A binder for this site on a redoxin domain-containing protein from Chloroflexota faces a mixed chemical problem. The surface, much of it loop, sets aromatic and aliphatic side chains among carboxylates and exposed backbone groups, so covering its nonpolar parts risks stripping water from their polar neighbours. All structures and outcomes described here are computed rather than measured, and each judgement of binding derives from a score for the predicted interface.

Target sequence: MKRIFIGLTLFLTACTAATESAPTEKSMPIETEQPQINASLPDLGAAPELTNDTWLNVDAPLRLADLRGKVVIIDMWTFGCINCQHVIPSLKEWDQTYRDQGLVIIGNHYPEFSYEADLDNLKARVLDYGIEYAVAQDNNGKTWRAYDNHYWPTLYLIDKQGHIRYIHIGEGRYEETESAIQALLAEPYSNQ

Starting binder sequence: MTPEEFARELTERQGDEDLLDEFFEAAEEEGYDDEQAAGMFRRRFYELDDEEIELLIEYYRQR

Co-folded model of the target and the binder:
């Protein structure tokens, strides 16, 4: 319980006080005027670029600079981690459901033990789990450290502008994460 | 709660009866001591607190 609240602290409520200059005229259902939960996803800053050299399930390395206009999930995982394994079914389902709407999933595999660092082992486990989304090997920890990541698994949701908007540490909370995916996919994007 | 009770609850909850043995054996093979391995384990189980980690250290030492 004490770790449930990862401190996606509702923002800085003071910032919402300026809604008058950009009021979004949102009509509420009539039934009774209930407080609208206006939690927009925060902007946690520009996502660090991916520098991984070894990739599975893609023809060439993916770079965030080339993925503007797409919503990107980075999954920090290792195949020997049972909690990471528990997240995979949801990732597979989101990949199938949202790919044509512009979702890209990248499993960043950062090993803890030598057997997890072995590329043939990773290939076998990716096949066993039926993973079809992109997987990048991070044996030198460059991506892990660039994201300042400390735990397996961790999901980073990156918006169409390349900014991190949602982070979830550990397994679970799949409905909340999917709502964030949908919200980010619904955000407009202009090619400029 | 005893170390054994906590270990059983954790492995049952995760659906992997070999969870702790496999992890600590891998850590031992790579030369980590019990405290190091327990700290490493926490990186996979973000929600474990210090008391729970101490139970895992004690569990492993008794086995």
């Amino acid at each position: 319980m004490k770790r449930i609240f990862i401190g996606l602290t509702l923002f800085l409520t003071a910032c919402t006080a300026a809604t008058e200059s950009a009021p979004t005229e949102k009509s509420m259902p009539i039934e009774t005027e209930q407080p609208q939960i206006n939690a927009s996803l925060p902007d946690l800053g520009a996502a660090p670029e991916l520098t991984n050299d070894t990739w599975l399930n893609v023809d060439a390395p993916l770079r965030l600079a080339d993925l503007r206009g797409k919503v990107v999930i980075i999954d920090m995982w290792t195949f020997g981690c049972i909690n990471c394994q528990h997240v995979i079914p949801s990732l597979k389902e989101w990949d199938q459901t949202y790919r044509d709407q512009g979702l890209v999933i990248i499993g960043n595999h950062y090993p803890e033990f030598s057997y997890e660092a072995d590329l043939d082992n990773l290939k076998a486990r990716v096949l066993d789990y039926g993973i079809e989304y992109a997987v990048a090997q991070d044996n030198n920890g460059k991506t892990w450290r660039a994201y300042d990541n400390h735990y397996w698994p961790t999901l980073y949701l990156i918006d169409k502008q390349g900014h991190i908007r949602y982070i979830h540490i550990g397994e679970g909370r799949y409905e909340e994460t999917e709502s964030a995916i949908q919200a980010l996919l619904a955000e407009p994007y202009s090619n400029q | 709660m005893t170390p054994e009770e906590f270990a059983r609850e954790l492995t049952e909850r995760q659906g992997d009866e070999d969870l702790l043995d496999e992890f600590f054996e891998a850590a031992e093979e790579e030369g980590y001591d019990d405290e190091q391995a327990a700290g490493m384990f926490r990186r996979r189980f973000y929600e474990l607190d210090d008391e729970e980690i101490e139970l895992l250290i004690e569990y492993y030492r008794q086995r």

The binder is a helical miniprotein of 63 residues. In what follows, positions up to 63 are the binder's and higher numbers are the target's. At the outset, helix 2 lies against the target's I82 and F113, helix 3 meets E112 and W152, and the next loop reaches Y151 and I169. Each mutant is made from, and compared with, the best design so far, called the baseline.

## Mutant 1: L10Y

L10Y places a larger, aromatic residue in helix 1, where the leucine has no persistent contact with the target. Predicted binding is weaker. The tyrosine finds no steady partner either, and R44 loses a hydrogen bond to the backbone of the target's G80. The effect is probably indirect, through the binder's own packing.

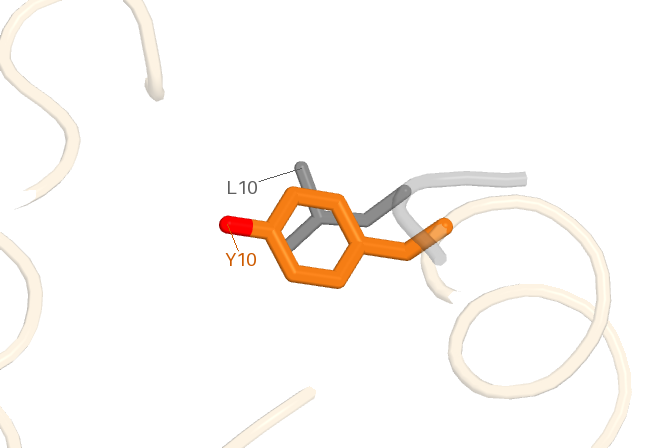
L10Y, with the old side chain gray and the new one orange; target residues, blue in other close-ups, are too distant to appear. The close-ups each come from a single predicted structure, whose polar contacts are dashed; some don't hold up in repeat predictions, and the text doesn't count them.

## Mutant 2: E30W

E30, in helix 2, rests against the target's F113 and hydrogen-bonds to both the side chain and backbone of S114. With E30W, predicted binding is far weaker, and the binder cannot be placed reliably. A bulky indole presumably cannot replace the carboxylate as a hydrogen-bond acceptor.

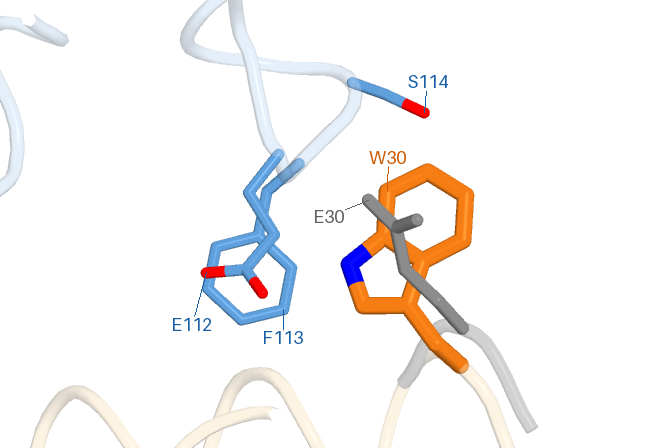
E30W, superimposed on the baseline pose beside target residues E112, F113 and S114.

## Mutant 3: E30H and E52F

E30H alters the same partner of F113 and S114, while E52F changes a helix 4 residue without stable target contacts. The mutant is far inferior by the score, and its binding mode is uncertain. Disrupted bonding to S114 would explain both results at position 30, although E52F may contribute here.

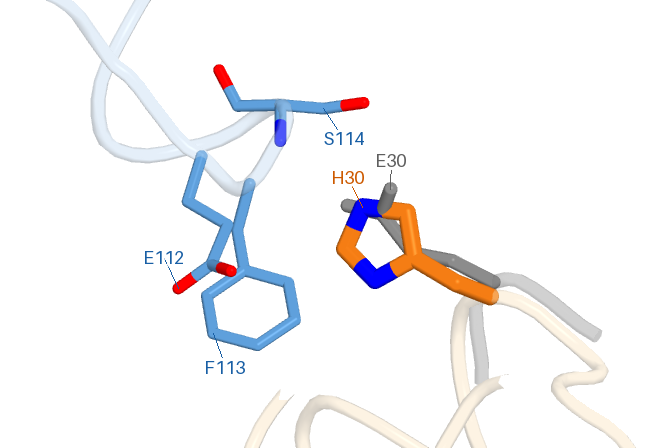
E30H, overlaid on the baseline pose with target residues E112, F113 and S114.

## Mutant 4: F23Y

F23Y adds a hydroxyl to a helix 2 ring that lies against the target's F113. Predicted binding is stronger, and the mutation joins the baseline. Y23 exchanges that packing for a hydrogen bond to the backbone of I82, while Q14 gains one to N83. The hydroxyl probably helps by satisfying an exposed backbone group, which phenylalanine cannot do.

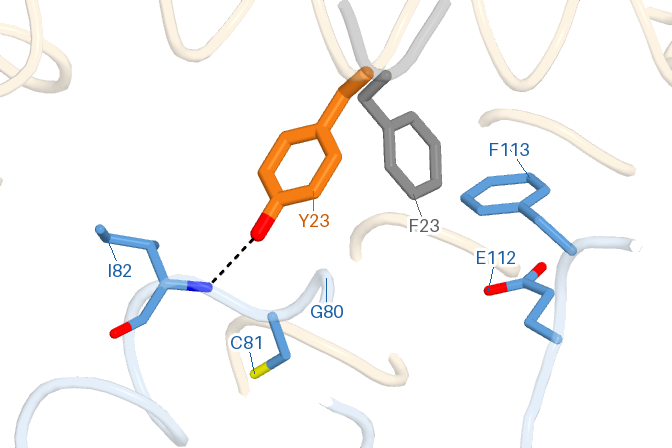
F23Y among target residues G80, C81, I82, E112 and F113.

## Mutant 5: L19A and Y46A

Two side chains are truncated: L19A in helix 2, where leucine touches the target's I82, and Y46A in the loop, where tyrosine covers Y151 and I169. The pair is inferior by the score. A19 still meets I82, but A46 retains only Y151. Despite some new packing elsewhere, R44 loses its contacts with G80, F113 and E116. Reduced nonpolar coverage is a plausible cause, though neither mutation is isolated.

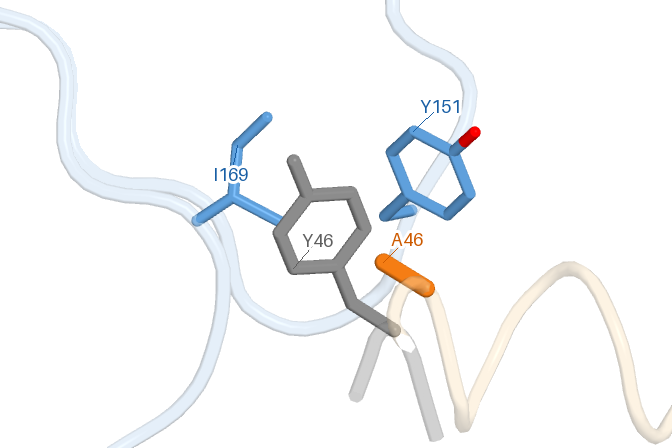
Y46A beside target residues Y151 and I169.

## Mutant 6: L19V and Y46P

L19V and Y46P replace the same residues, facing I82 and the Y151/I169 patch respectively. This combination gives stronger predicted binding, and both mutations are carried forward. V19 and P46 preserve those contacts, and E47 gains a hydrogen bond to the target's N83, although R44 loses its bond to G80. Proline may stiffen the loop while still covering the patch, but its contribution cannot be separated from valine's.

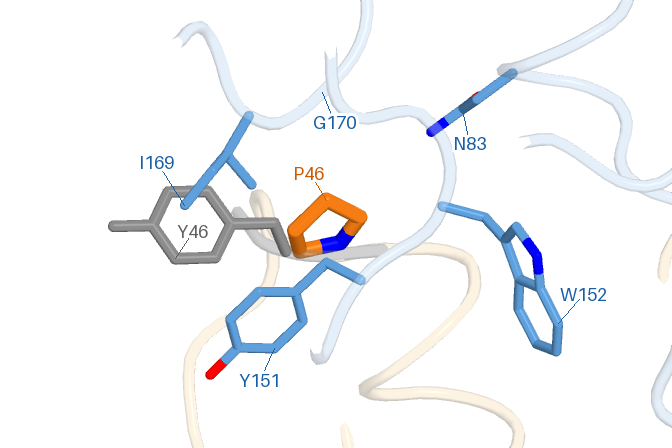
Y46P with target residues N83, Y151, W152, I169 and G170.

## Mutant 7: Q14E

In the baseline, Q14 of helix 1 leans on the target's I82 and hydrogen-bonds to H86 through its own backbone. Q14E, which keeps the shape but adds a charge, proves far inferior by the score. No dependable complex emerges. A carboxylate is probably more costly than an amide to dehydrate beside I82, and it cannot donate hydrogen bonds.

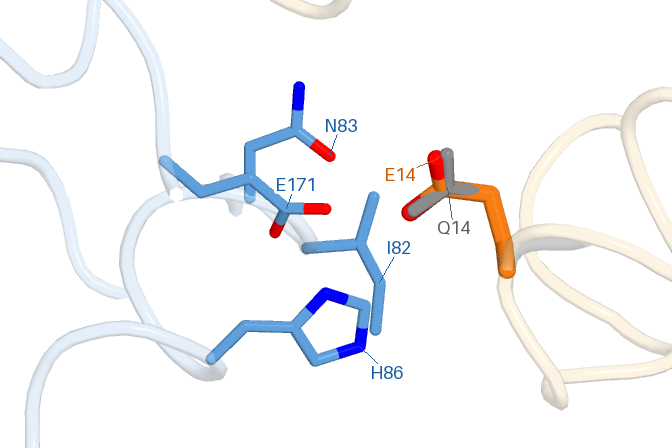
Q14E, placed on the baseline pose near target residues I82, N83, H86 and E171.

## Mutant 8: P46M

P46M substitutes a flexible chain for the ring that contacts the target's Y151 and I169. Predicted binding becomes much weaker. M46 keeps only I169, neighbouring F45 leaves I82 and N83, and Y23 loses a hydrogen bond to the G80 backbone. These scattered losses suggest that proline helps to organise the loop.

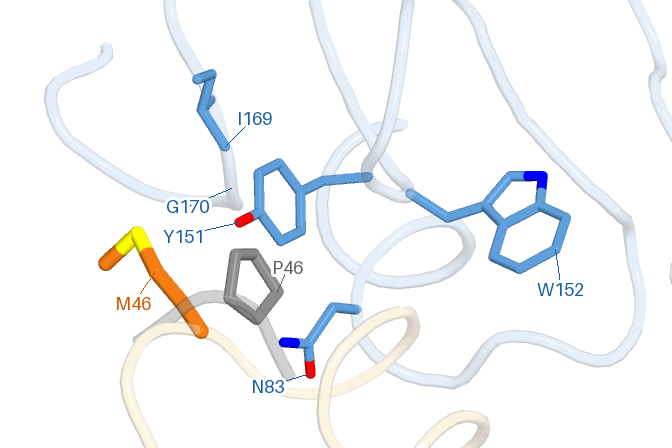
P46M near target residues N83, Y151, W152 and I169.

## Mutant 9: F41L

F41L shrinks a helix 3 residue that makes no sustained contact with the target. The mutant is superior by the score and becomes the baseline. L41 also stays off the interface, while Q14 gains a hydrogen bond to the target's H86 and F45 loses contact with N83. The helices may settle differently, but the contacts offer no direct explanation.

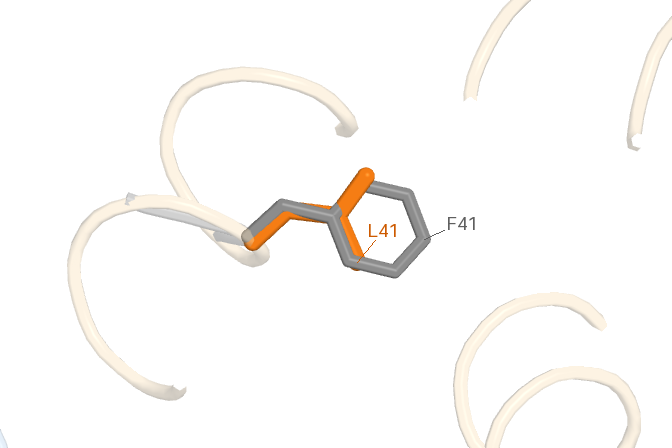
F41L, with no target residue near enough to be drawn.

## Mutant 10: R44I

R44, in helix 3, forms salt bridges with the target's E112 and E116, lies against F113 and W152, and bonds to N83 through its own backbone. R44I makes predicted binding far weaker, leaving no trustworthy pose. Arginine likely suits this acidic, aromatic site through both its charge and its reach, and isoleucine has neither.

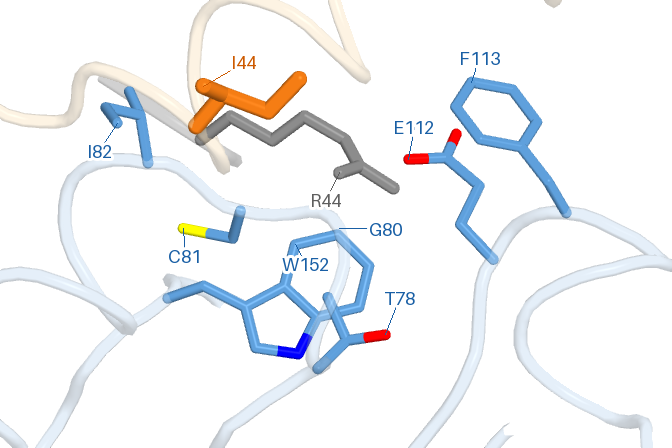
R44I, overlaid on the baseline pose amid target residues including G80, C81, E112, F113 and W152.

## Mutant 11: Y32H and F45H

Y32H changes a loop residue that hydrogen-bonds to the target's E112 and touches both E112 and F113; F45H changes one resting on I82. By the score, the double mutant is greatly inferior. H32 keeps only F113, and H45 trades I82 for a hydrogen bond to N83. The bonds from Q14 to H86 and Y23 to G80 also disappear. Histidine may be too short at one position or too polar at the other.

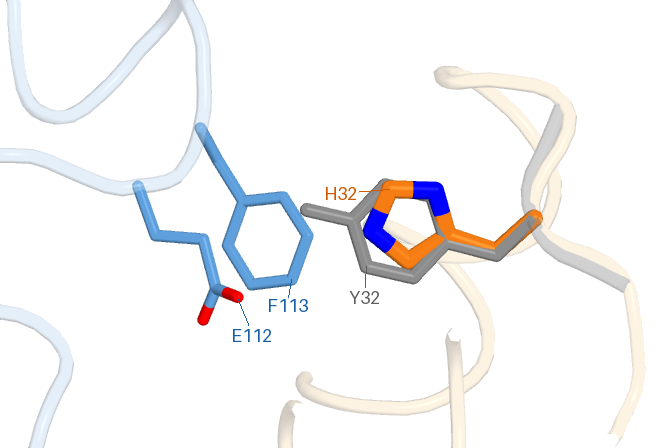
Y32H beside target residues E112 and F113.

## Mutant 12: Y32R and R44A

Y32R replaces the ring beside E112 and F113, while R44A removes the side chain bridging E112 and E116. Predicted binding is much weaker, and the binder's placement is unresolved. An arginine at position 32 apparently cannot stand in for R44, although Y32R may carry its own cost.

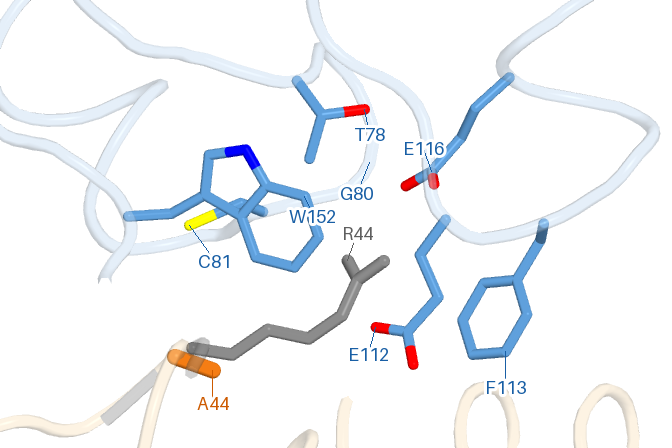
R44A, superimposed on the baseline pose with target residues including E112, F113, E116 and W152.

## Mutant 13: M40H

M40H introduces a polar ring into helix 3, where methionine nestles against the target's E112 and F113. The result is inferior by the score. H40 hydrogen-bonds to E112 but gives up F113. Y23 shifts from the G80 and I82 backbone to E112 and F113, and R43 loses its salt bridge to E112 while gaining a bond to the H150 backbone. The new hydrogen bonds seem to displace more useful interactions.

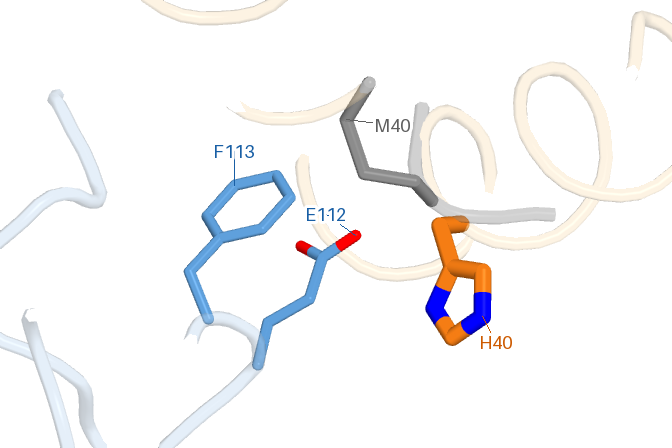
M40H next to target residues E112 and F113.

## Mutant 14: Y23Q

Y23 now hydrogen-bonds to the target backbone at both G80 and I82, and Y23Q replaces its phenol with an amide. Far weaker predicted binding follows, without a well-defined complex. Polarity alone appears insufficient: the rigid ring probably supplies bulk and holds the hydroxyl within reach of the backbone.

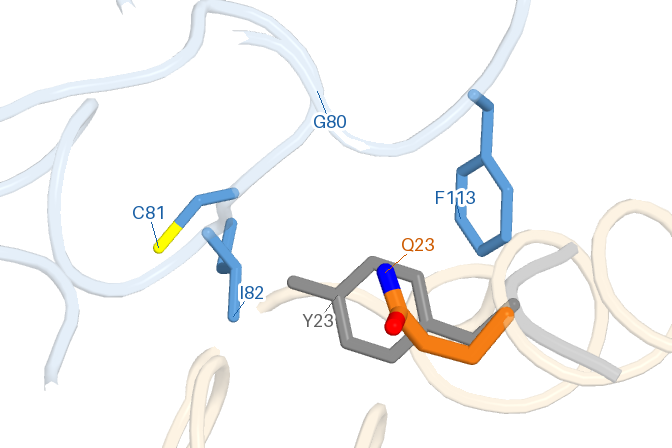
Y23Q, laid onto the baseline pose by target residues G80, C81, I82 and F113.

## Mutant 15: D16M

D16M puts a nonpolar chain at a loop position that only grazes the target's I82. The mutant has weaker predicted binding. M16 does pack against I82, but Q14 loses its own contact there, its hydrogen bond to N83 and its backbone bond to H86. Methionine may be crowding out a more valuable neighbour.

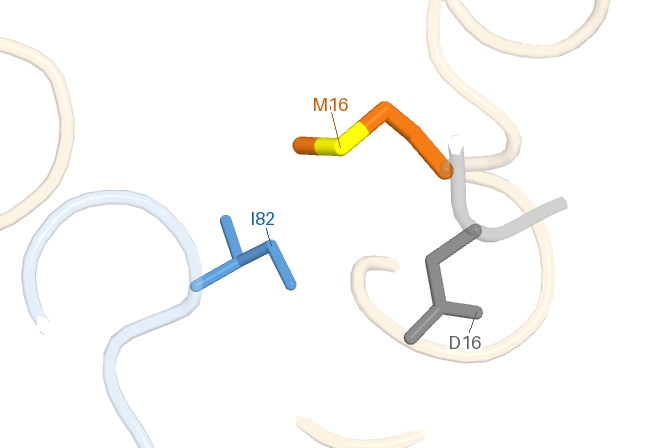
D16M beside target residue I82.

## Mutant 16: R43I

R43, in helix 3, pairs with the target's E112, lies against W152 and shares a backbone-to-backbone hydrogen bond with that tryptophan. R43I is far inferior by the score and yields no credible pose. Besides removing the charge, the branched side chain may hinder the close approach of the two backbones.

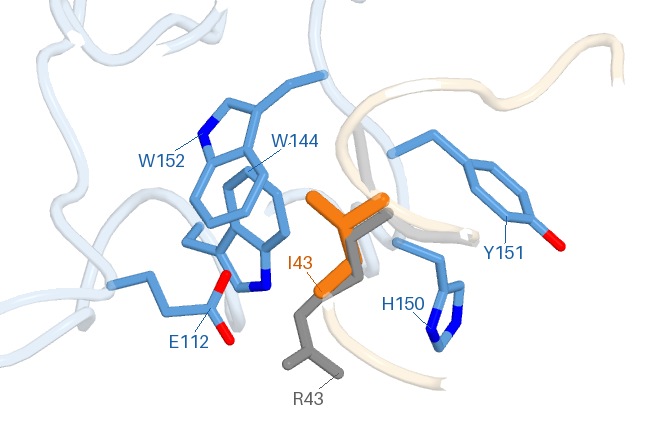
R43I, overlaid on the baseline pose with target residues E112, W144, H150, Y151 and W152.

## Mutant 17: F45L

F45L exchanges the loop's aromatic contact with the target's I82 for a smaller aliphatic side chain. Predicted binding is essentially unchanged, and the baseline keeps F45. L45 merely brushes N83, and the bonds from Q14 to H86 and Y23 to G80 are lost. The contacts do not explain this tolerance, but it suggests that those two bonds are dispensable.

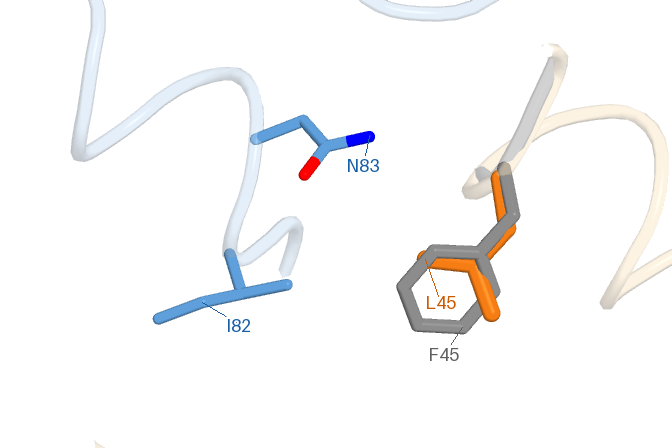
F45L near target residues I82 and N83.

## What the target asks of a binder

The best design is mutant 9, which carries L19V, F23Y, F41L and Y46P. Its interface is confidently modelled, and its predicted binding is far stronger than that of the starting design.

Final binder sequence: MTPEEFARELTERQGDEDVLDEYFEAAEEEGYDDEQAAGMLRRRFPELDDEEIELLIEYYRQR

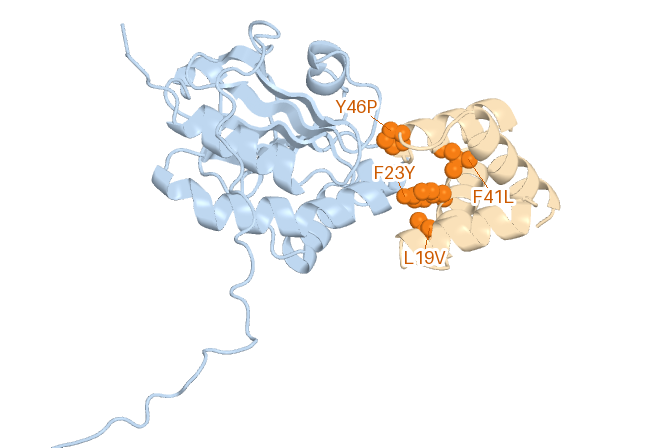
The final complex, with the target pale blue, the binder pale orange and the side chains that differ from the start as orange spheres.

The predictions favor arginines at binder positions 43 and 44, where long cationic side chains together engage the target's E112 and E116 while lying against W152. Around F113, they favor a flexible, nonpolar M40 and a glutamate at position 30 to accept hydrogen bonds from S114. A26, A27 and Y32 complete this patch, though none is tested alone.

Along the target's G80 to H86 segment, the preferred residues are a tyrosine at position 23, reaching the backbone, and a neutral glutamine at 14. Compact nonpolar residues, V19 against I82 and P46 against Y151 and I169, are favored as a pair. Leucine is preferred to phenylalanine at position 41, away from the interface, whereas position 45 accepts either.

The predictions argue against removing either arginine, replacing E30 with a ring, charging position 14, placing tyrosine at 10 or methionine at 46, or trimming both 19 and 46 to alanine. They also disfavor new contacts that come at the expense of established ones, as at positions 16 and 40.